The target is a YbjN domain-containing protein from Actinomycetes. Its binding site combines an exposed strand near the N-terminus with neighboring helices and loops that present both hydrophobic and charged side chains.

Target sequence: MRVEAFVCRKPDENREDVYRFLLRRNRRLYGVAYTLDNVGDIYLVGQMALSAVDADEVDRVLGQVLEVVDSDFNALLELGFRSSIQREWQWRLSRGESLQNLQAFAHLRPTTMQSAQRDEKELGG

The starting design is an 80-residue minibinder: RRLFPSAREIVEAYERGERLEGPPRVSRSRSGDELEVNLDGVVLTTEPILESVLQGDAFFLSLLSPAAQEAVRRLAAWLR

All structures and binding effects described here are computed, so however reasonable they look, none has been measured. Each candidate is made from the running best, initially the starting design, and compared with it. Replacements are always in the binder.

## Candidate 1

Problem: What does E15->R, in helix 1, do to predicted binding?

Solution: The modelled interaction gets stronger, and R15 is kept. The glutamate has no steady partner, whereas the arginine just reaches target V53 and D54. A positive charge plausibly suits the neighborhood of that aspartate better than a negative one.

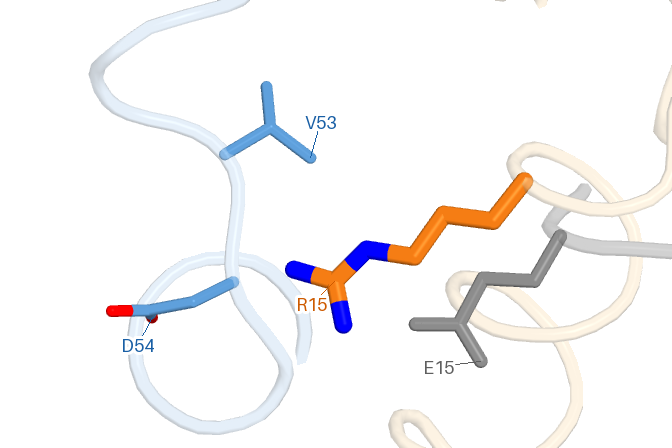
E15->R beside target V53 and D54, with the old side chain gray, the new one orange and target residues blue. Dashes in these pictures mark polar contacts in a single prediction; some don't hold up in repeat predictions, and the text doesn't count them.

## Candidate 2

Problem: How does the design fare with T46->I in strand 3?

Solution: It is predicted to bind far more weakly and is dropped. The threonine only grazes target D70, and the isoleucine variant cannot be placed reliably on the target. So light a contact does not explain so large a loss.

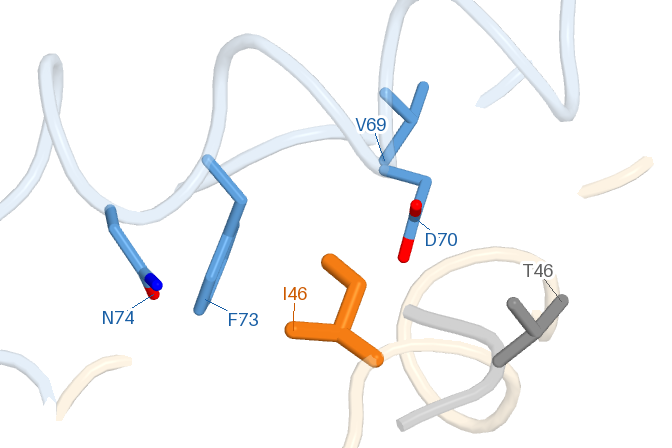
T46->I with target V69, D70, F73 and N74.

## Candidate 3

Problem: Y14->F/D33->R alters helix 1 and strand 2. What follows?

Solution: The pair is expected to enhance affinity and joins the running best. Without its hydroxyl, the ring at position 14 moves from target L50 to V53, while position 33 gives up a faint contact with target L50. Binder V11 also meets target V53, binder R15 hydrogen-bonds to that valine's backbone, and binder E34 hydrogen-bonds to target Q47. Helix 1 may be better seated, though neither replacement is tested alone.

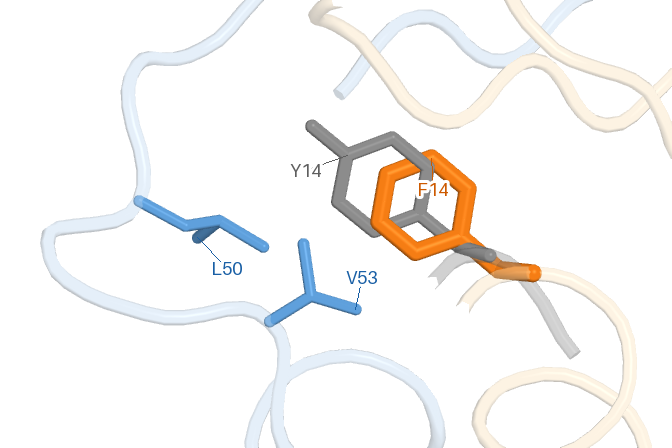
Y14->F with target L50 and V53.

## Candidate 4

Problem: What is the effect of V42->D, in the loop before strand 3?

Solution: It is predicted to impair binding severely, so the valine stays. V42 has no steady target contact in this design, and the variant yields no dependable bound structure. The contacts leave the cause open.

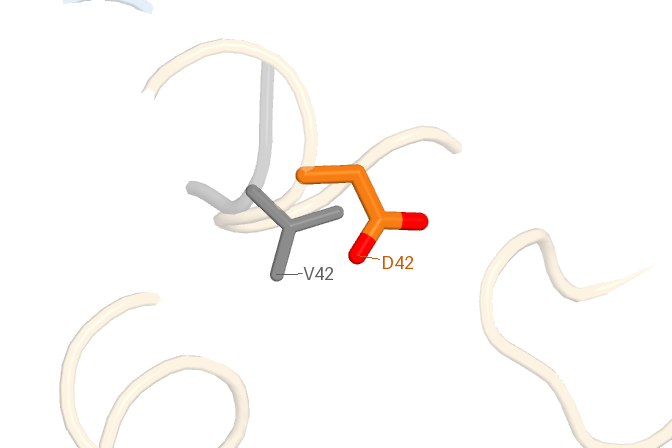
V42->D, with no target residue near enough to draw.

## Candidate 5

Problem: S29->E puts a negative charge in a loop. How does the model respond?

Solution: The modelled interaction gets weaker, and the replacement is discarded. Neither side chain steadily touches the target. Elsewhere, binder V11, F14 and R15 lose their hold on target V53, while binder F14, V37 and V42 pick up target L50, V3 and L66, respectively. The cost may be indirect, arising from the rearrangement around helix 1.

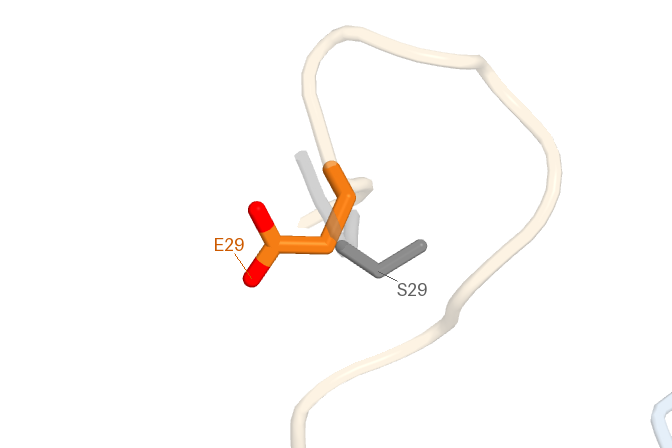
S29->E, with no target residue in drawing range.

## Candidate 6

Problem: What happens when T45->R/T46->I/E47->F changes three consecutive residues of strand 3?

Solution: This candidate is predicted to bind more tightly and becomes the running best, in a shifted pose. Binder T45 hydrogen-bonds to target D70, whereas R45 forms a salt bridge with target E4. Positions 46 and 47, previously without steady contacts, enter the interface. I46 makes backbone hydrogen bonds with target E4 and F6 and nestles against target A5, L62 and V65, while F47 lies against target F6.

Binder L35 releases target M1 and R2, so strand 3 now pairs with the target's strand in place of strand 2. Binder F14 gains target M1 and L50, and binder S29 hydrogen-bonds to target D70. Since T46->I alone fares badly, its value appears to depend on its surroundings, and no single replacement can take the credit.

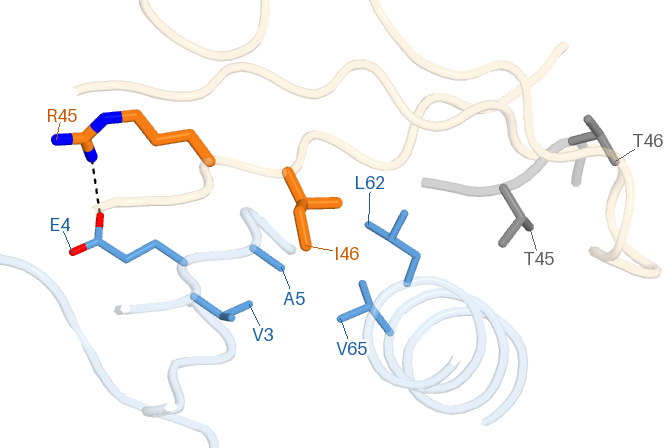
T45->R/T46->I with target V3, E4, A5, L62 and V65, the old binder overlaid on the new pose.

## Candidate 7

Problem: What comes of F59->D/L63->S in helix 3?

Solution: The pair is expected to reduce affinity greatly and is dropped. In the running best, F59 rests on target S84, I85 and E88, while L63 covers target L77 and F81 and shares a backbone hydrogen bond with target R9. The variant has no reliable pose. Small polar side chains probably cannot supply this packing, although the two effects cannot be separated.

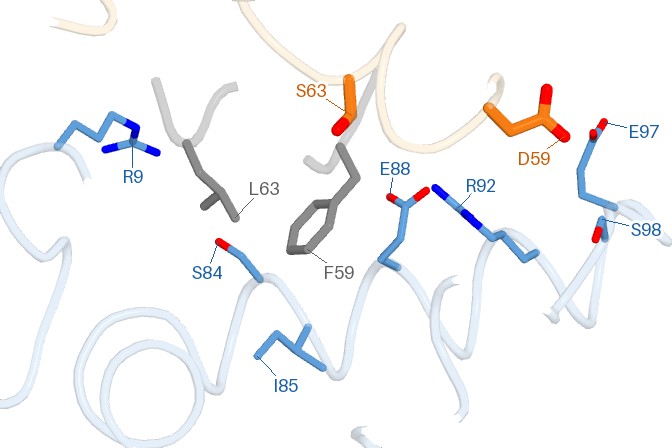
F59->D/L63->S overlaid on the earlier pose, with target residues including R9, S84, I85 and E88.

## Candidate 8

Problem: L44->I exchanges one isomer for another in strand 3. What is the result?

Solution: Predicted binding is weaker, so the leucine remains. Both residues touch target M1 and form backbone hydrogen bonds with target R2 and E4, and the isoleucine also reaches target V3. Its branch near the backbone may fit less comfortably, but the contacts show no clear defect. An extra contact need not be an improvement.

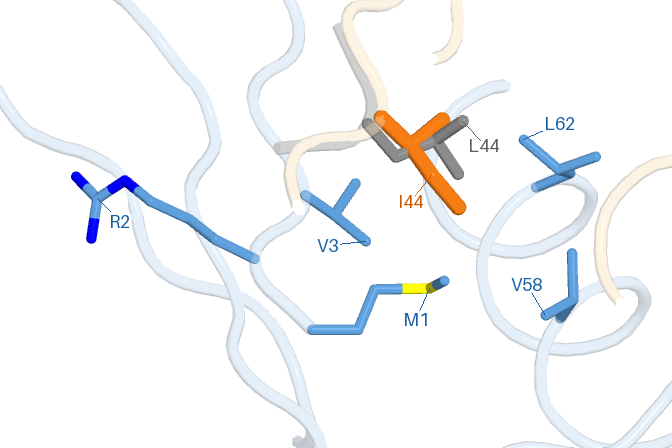
L44->I with target M1, R2, V3, V58 and L62.

## Candidate 9

Problem: What does the loop replacement V42->D do in the present running best?

Solution: This time it is predicted to improve binding, and D42 is carried forward. In the shifted pose, position 42 makes a backbone hydrogen bond with target R2 with either side chain. Attraction between the aspartate and that arginine is conceivable, but no salt bridge appears. The contrast with candidate 4 shows how a replacement's effect can depend on the design that receives it.

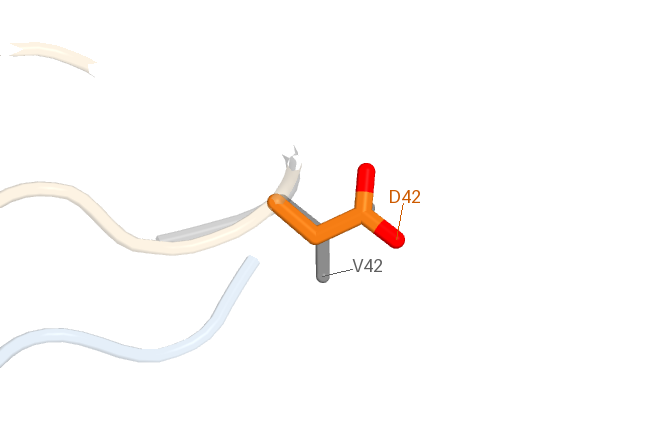
V42->D, with no target residue close enough to be shown.

## Candidate 10

Problem: L39->Y/L44->A/L64->F spans strand 2, strand 3 and the loop after helix 3. How does it compare?

Solution: The modelled interaction gets weaker, and none of the three is kept. Y39 meets target M1 more fully than L39 does, and F64 preserves the contact with target F6. A44 retains the backbone pairing but no longer reaches target M1, and binder R15 loses its bond to target V53. Shortening residue 44 is one plausible cause among several.

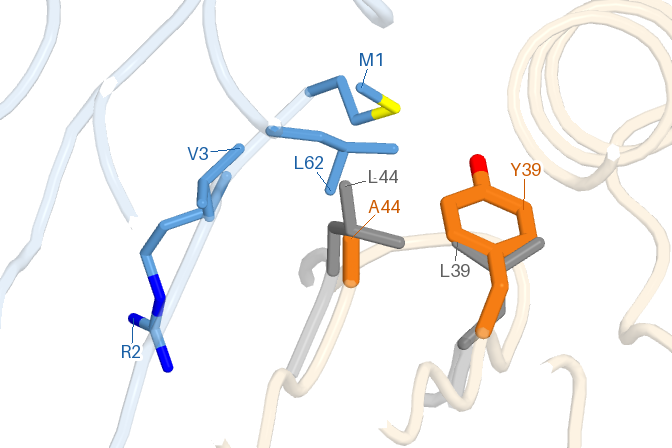
L39->Y/L44->A with target M1, R2, V3 and L62.

## Candidate 11

Problem: What is expected from L64->K, in the loop after helix 3?

Solution: Expected affinity falls sharply, and the running best is unchanged. L64 lies against the ring of target F6, whereas the lysine variant finds no convincing bound arrangement. Burying a charge against a nonpolar ring is costly, which may account for the loss.

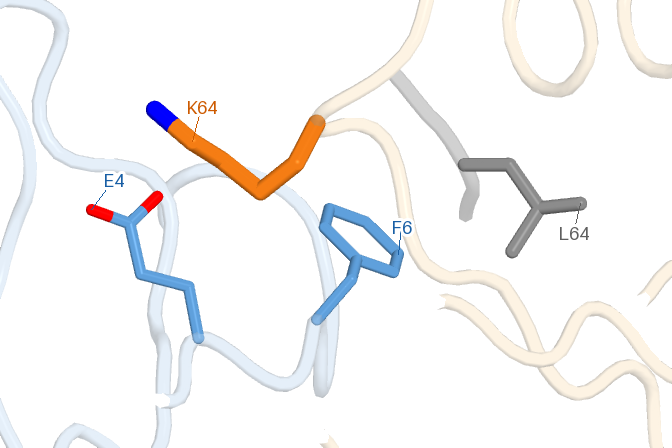
L64->K overlaid on the earlier pose, with target E4 and F6.

## Candidate 12

Problem: How does F14->L/F59->A, in helices 1 and 3, affect the design?

Solution: It is predicted to bind much more weakly and is set aside. F14 sits among target M1, L50 and V53, and F59 against target S84, I85 and E88. With both rings gone, the model gives no trustworthy pose. Candidate 7 also removes F59, which suggests that this ring matters, but neither candidate isolates it.

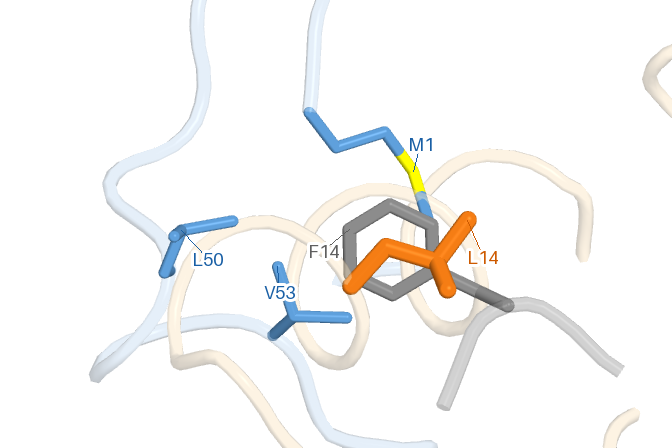
F14->L overlaid on the earlier pose, with target M1, L50 and V53.

## Candidate 13

Problem: What does L3->F do in the binder's N-terminal loop?

Solution: Predicted binding is about the same, and the leucine is retained. L3 only brushes target D59, and the phenylalanine finds no steady partner. This position seems peripheral to the interface.

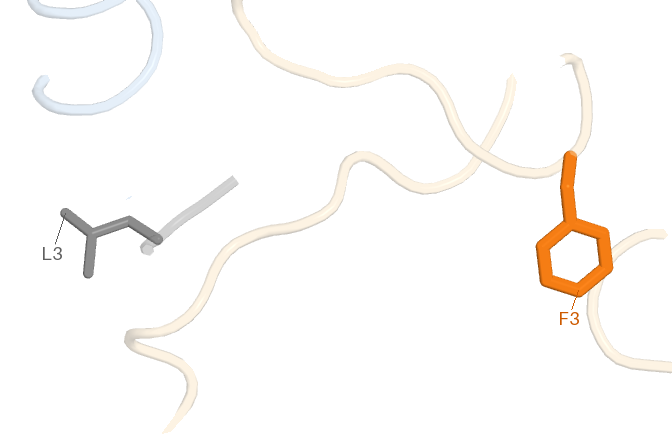
L3->F, with the old binder overlaid on the new pose and no target residue near enough to draw.

## Candidate 14

Problem: E36->Y places an aromatic residue in strand 2. What is the outcome?

Solution: The modelled interaction gets stronger, and Y36 enters the running best. Neither residue steadily contacts the target. Binder P24 and V26, however, now settle on target L62, while binder S29 loses its hydrogen bond to target D70. The benefit may come indirectly, from repositioning that loop.

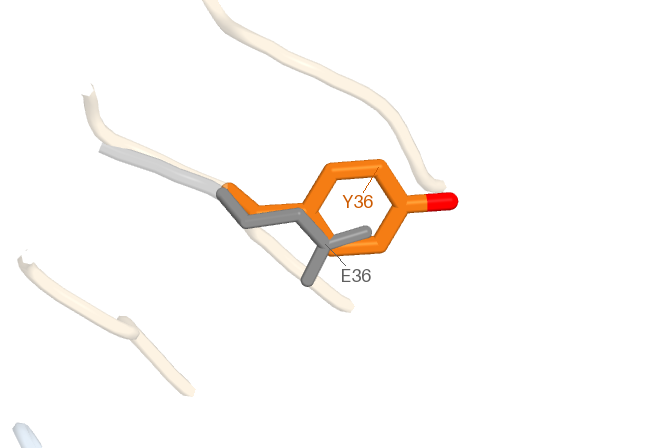
E36->Y, with no target residue in drawing range.

## Candidate 15

Problem: What follows from L44->K/F60->M/L64->V, in strand 3, helix 3 and the next loop?

Solution: The combination is predicted to impair binding greatly and is rejected. K44 keeps the backbone pairing and the contact with target M1, and V64 still meets target F6. The clearest change is at position 60, where phenylalanine fits against target N101, L102 and F105 but methionine merely skims target F73 and N101. Binder I10 also loses target V58, and binder P24 and V26 lose target L62. Both the missing ring and the new charge could contribute.

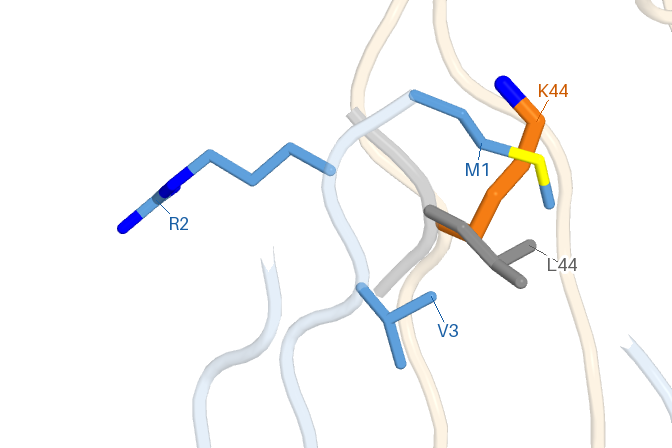
L44->K with target M1, R2 and V3.

## Candidate 16

Problem: A7->F/L35->M/S65->H changes helix 1, strand 2 and the loop before helix 4. How does it fare?

Solution: It is expected to reduce affinity by a wide margin and is not kept. F7 adds target L62 to the alanine's contacts with target A55, V58 and D59, and M35, like the leucine, touches target L62 and L66. S65 sits against target F6, whereas H65 only grazes target F6, R9 and D41. Binder V11 and V26 lose target V58 and L62, respectively. Larger side chains may be displacing their neighbors, though none can be singled out.

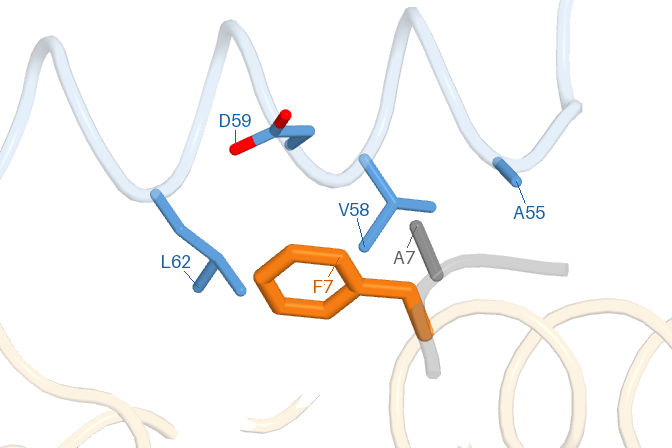
A7->F with target A55, V58, D59 and L62.

## Candidate 17

Problem: What is the effect of L44->N/S52->T, in strand 3 and helix 2?

Solution: The modelled interaction gets far weaker, and both replacements are dropped. T52 keeps the serine's contact with target N101 and adds a hydrogen bond to it. N44, however, loses both the packing against target M1 and the backbone bonds to target R2 and E4. Binder contacts with target L62 and V69 are lost too. Disrupted strand pairing is the likelier explanation.

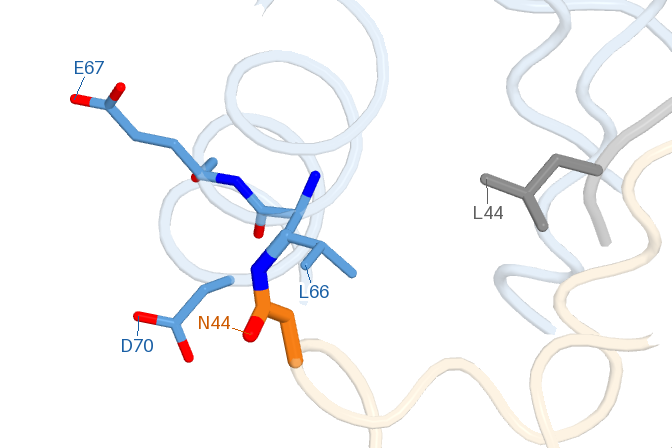
L44->N with target L66, E67 and D70, the old binder overlaid on the new pose.

## Candidate 18

Problem: What happens with A68->I in helix 4?

Solution: The design is predicted to bind far more weakly, so the alanine stays. Both residues contact target F6, but binder P24 loses target L62. The space beside the target's ring may have room for little more than a methyl group, although the contacts alone hardly explain the size of the drop.

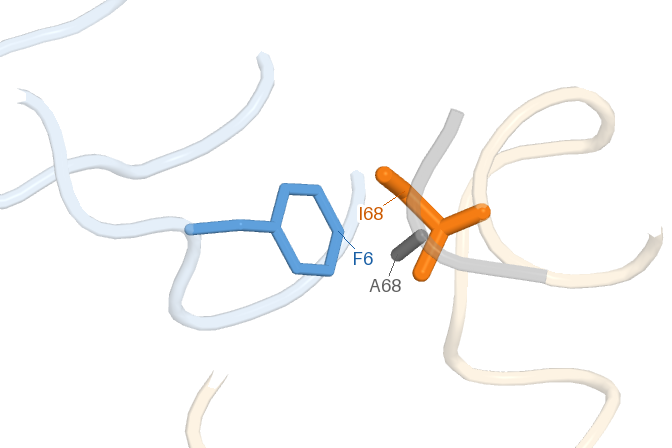
A68->I with target F6.

## What the target wants

The overall best is candidate 14, which carries Y14->F/E15->R/D33->R/E36->Y/V42->D/T45->R/T46->I/E47->F. It is predicted to bind far more tightly than the starting design, and its interface is modelled with confidence.

Final sequence: RRLFPSAREIVEAFRRGERLEGPPRVSRSRSGRELYVNLDGDVLRIFPILESVLQGDAFFLSLLSPAAQEAVRRLAAWLR

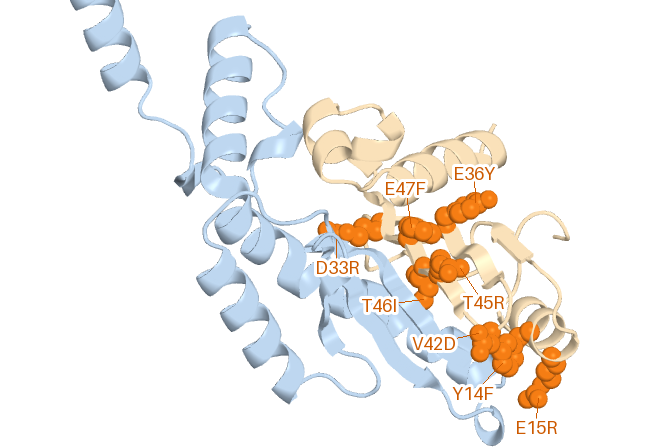
The final complex, with the target pale blue, the binder pale orange and side chains that differ from the start as orange spheres.

The predictions favor a binder strand that pairs with the backbone of target R2, E4 and F6 through binder positions 42, 44 and 46. Leucine is the best residue tried at 44, against target M1, while hydrophobic I46 reaches target A5, L62 and V65. Binder F47, L64, S65 and A68 surround target F6, with a nonpolar side chain favored at 64 and small ones at 68 and possibly 65.

Aromatic residues appear to anchor the helices: binder F14 at target M1, L50 and V53, binder F59 at target S84, I85 and E88, and binder F60 at target N101, L102 and F105. Binder L63 covers target L77 and F81, and nonpolar binder P24, V26 and L35 cover target L62. Complementary charges complete the interface, with binder R33, R45 and D57 pairing with target D70, E4 and R92, respectively, while binder R15 bonds to the backbone of target V53.

The predictions argue against shrinking the aromatic anchors, placing polar or charged residues at hydrophobic positions 44, 59, 63 and 64, and adding bulk at 68 or perhaps 7, though several of these cautions rest on combined replacements. They also favor reassessing a replacement whenever the pose shifts, because its effect can reverse.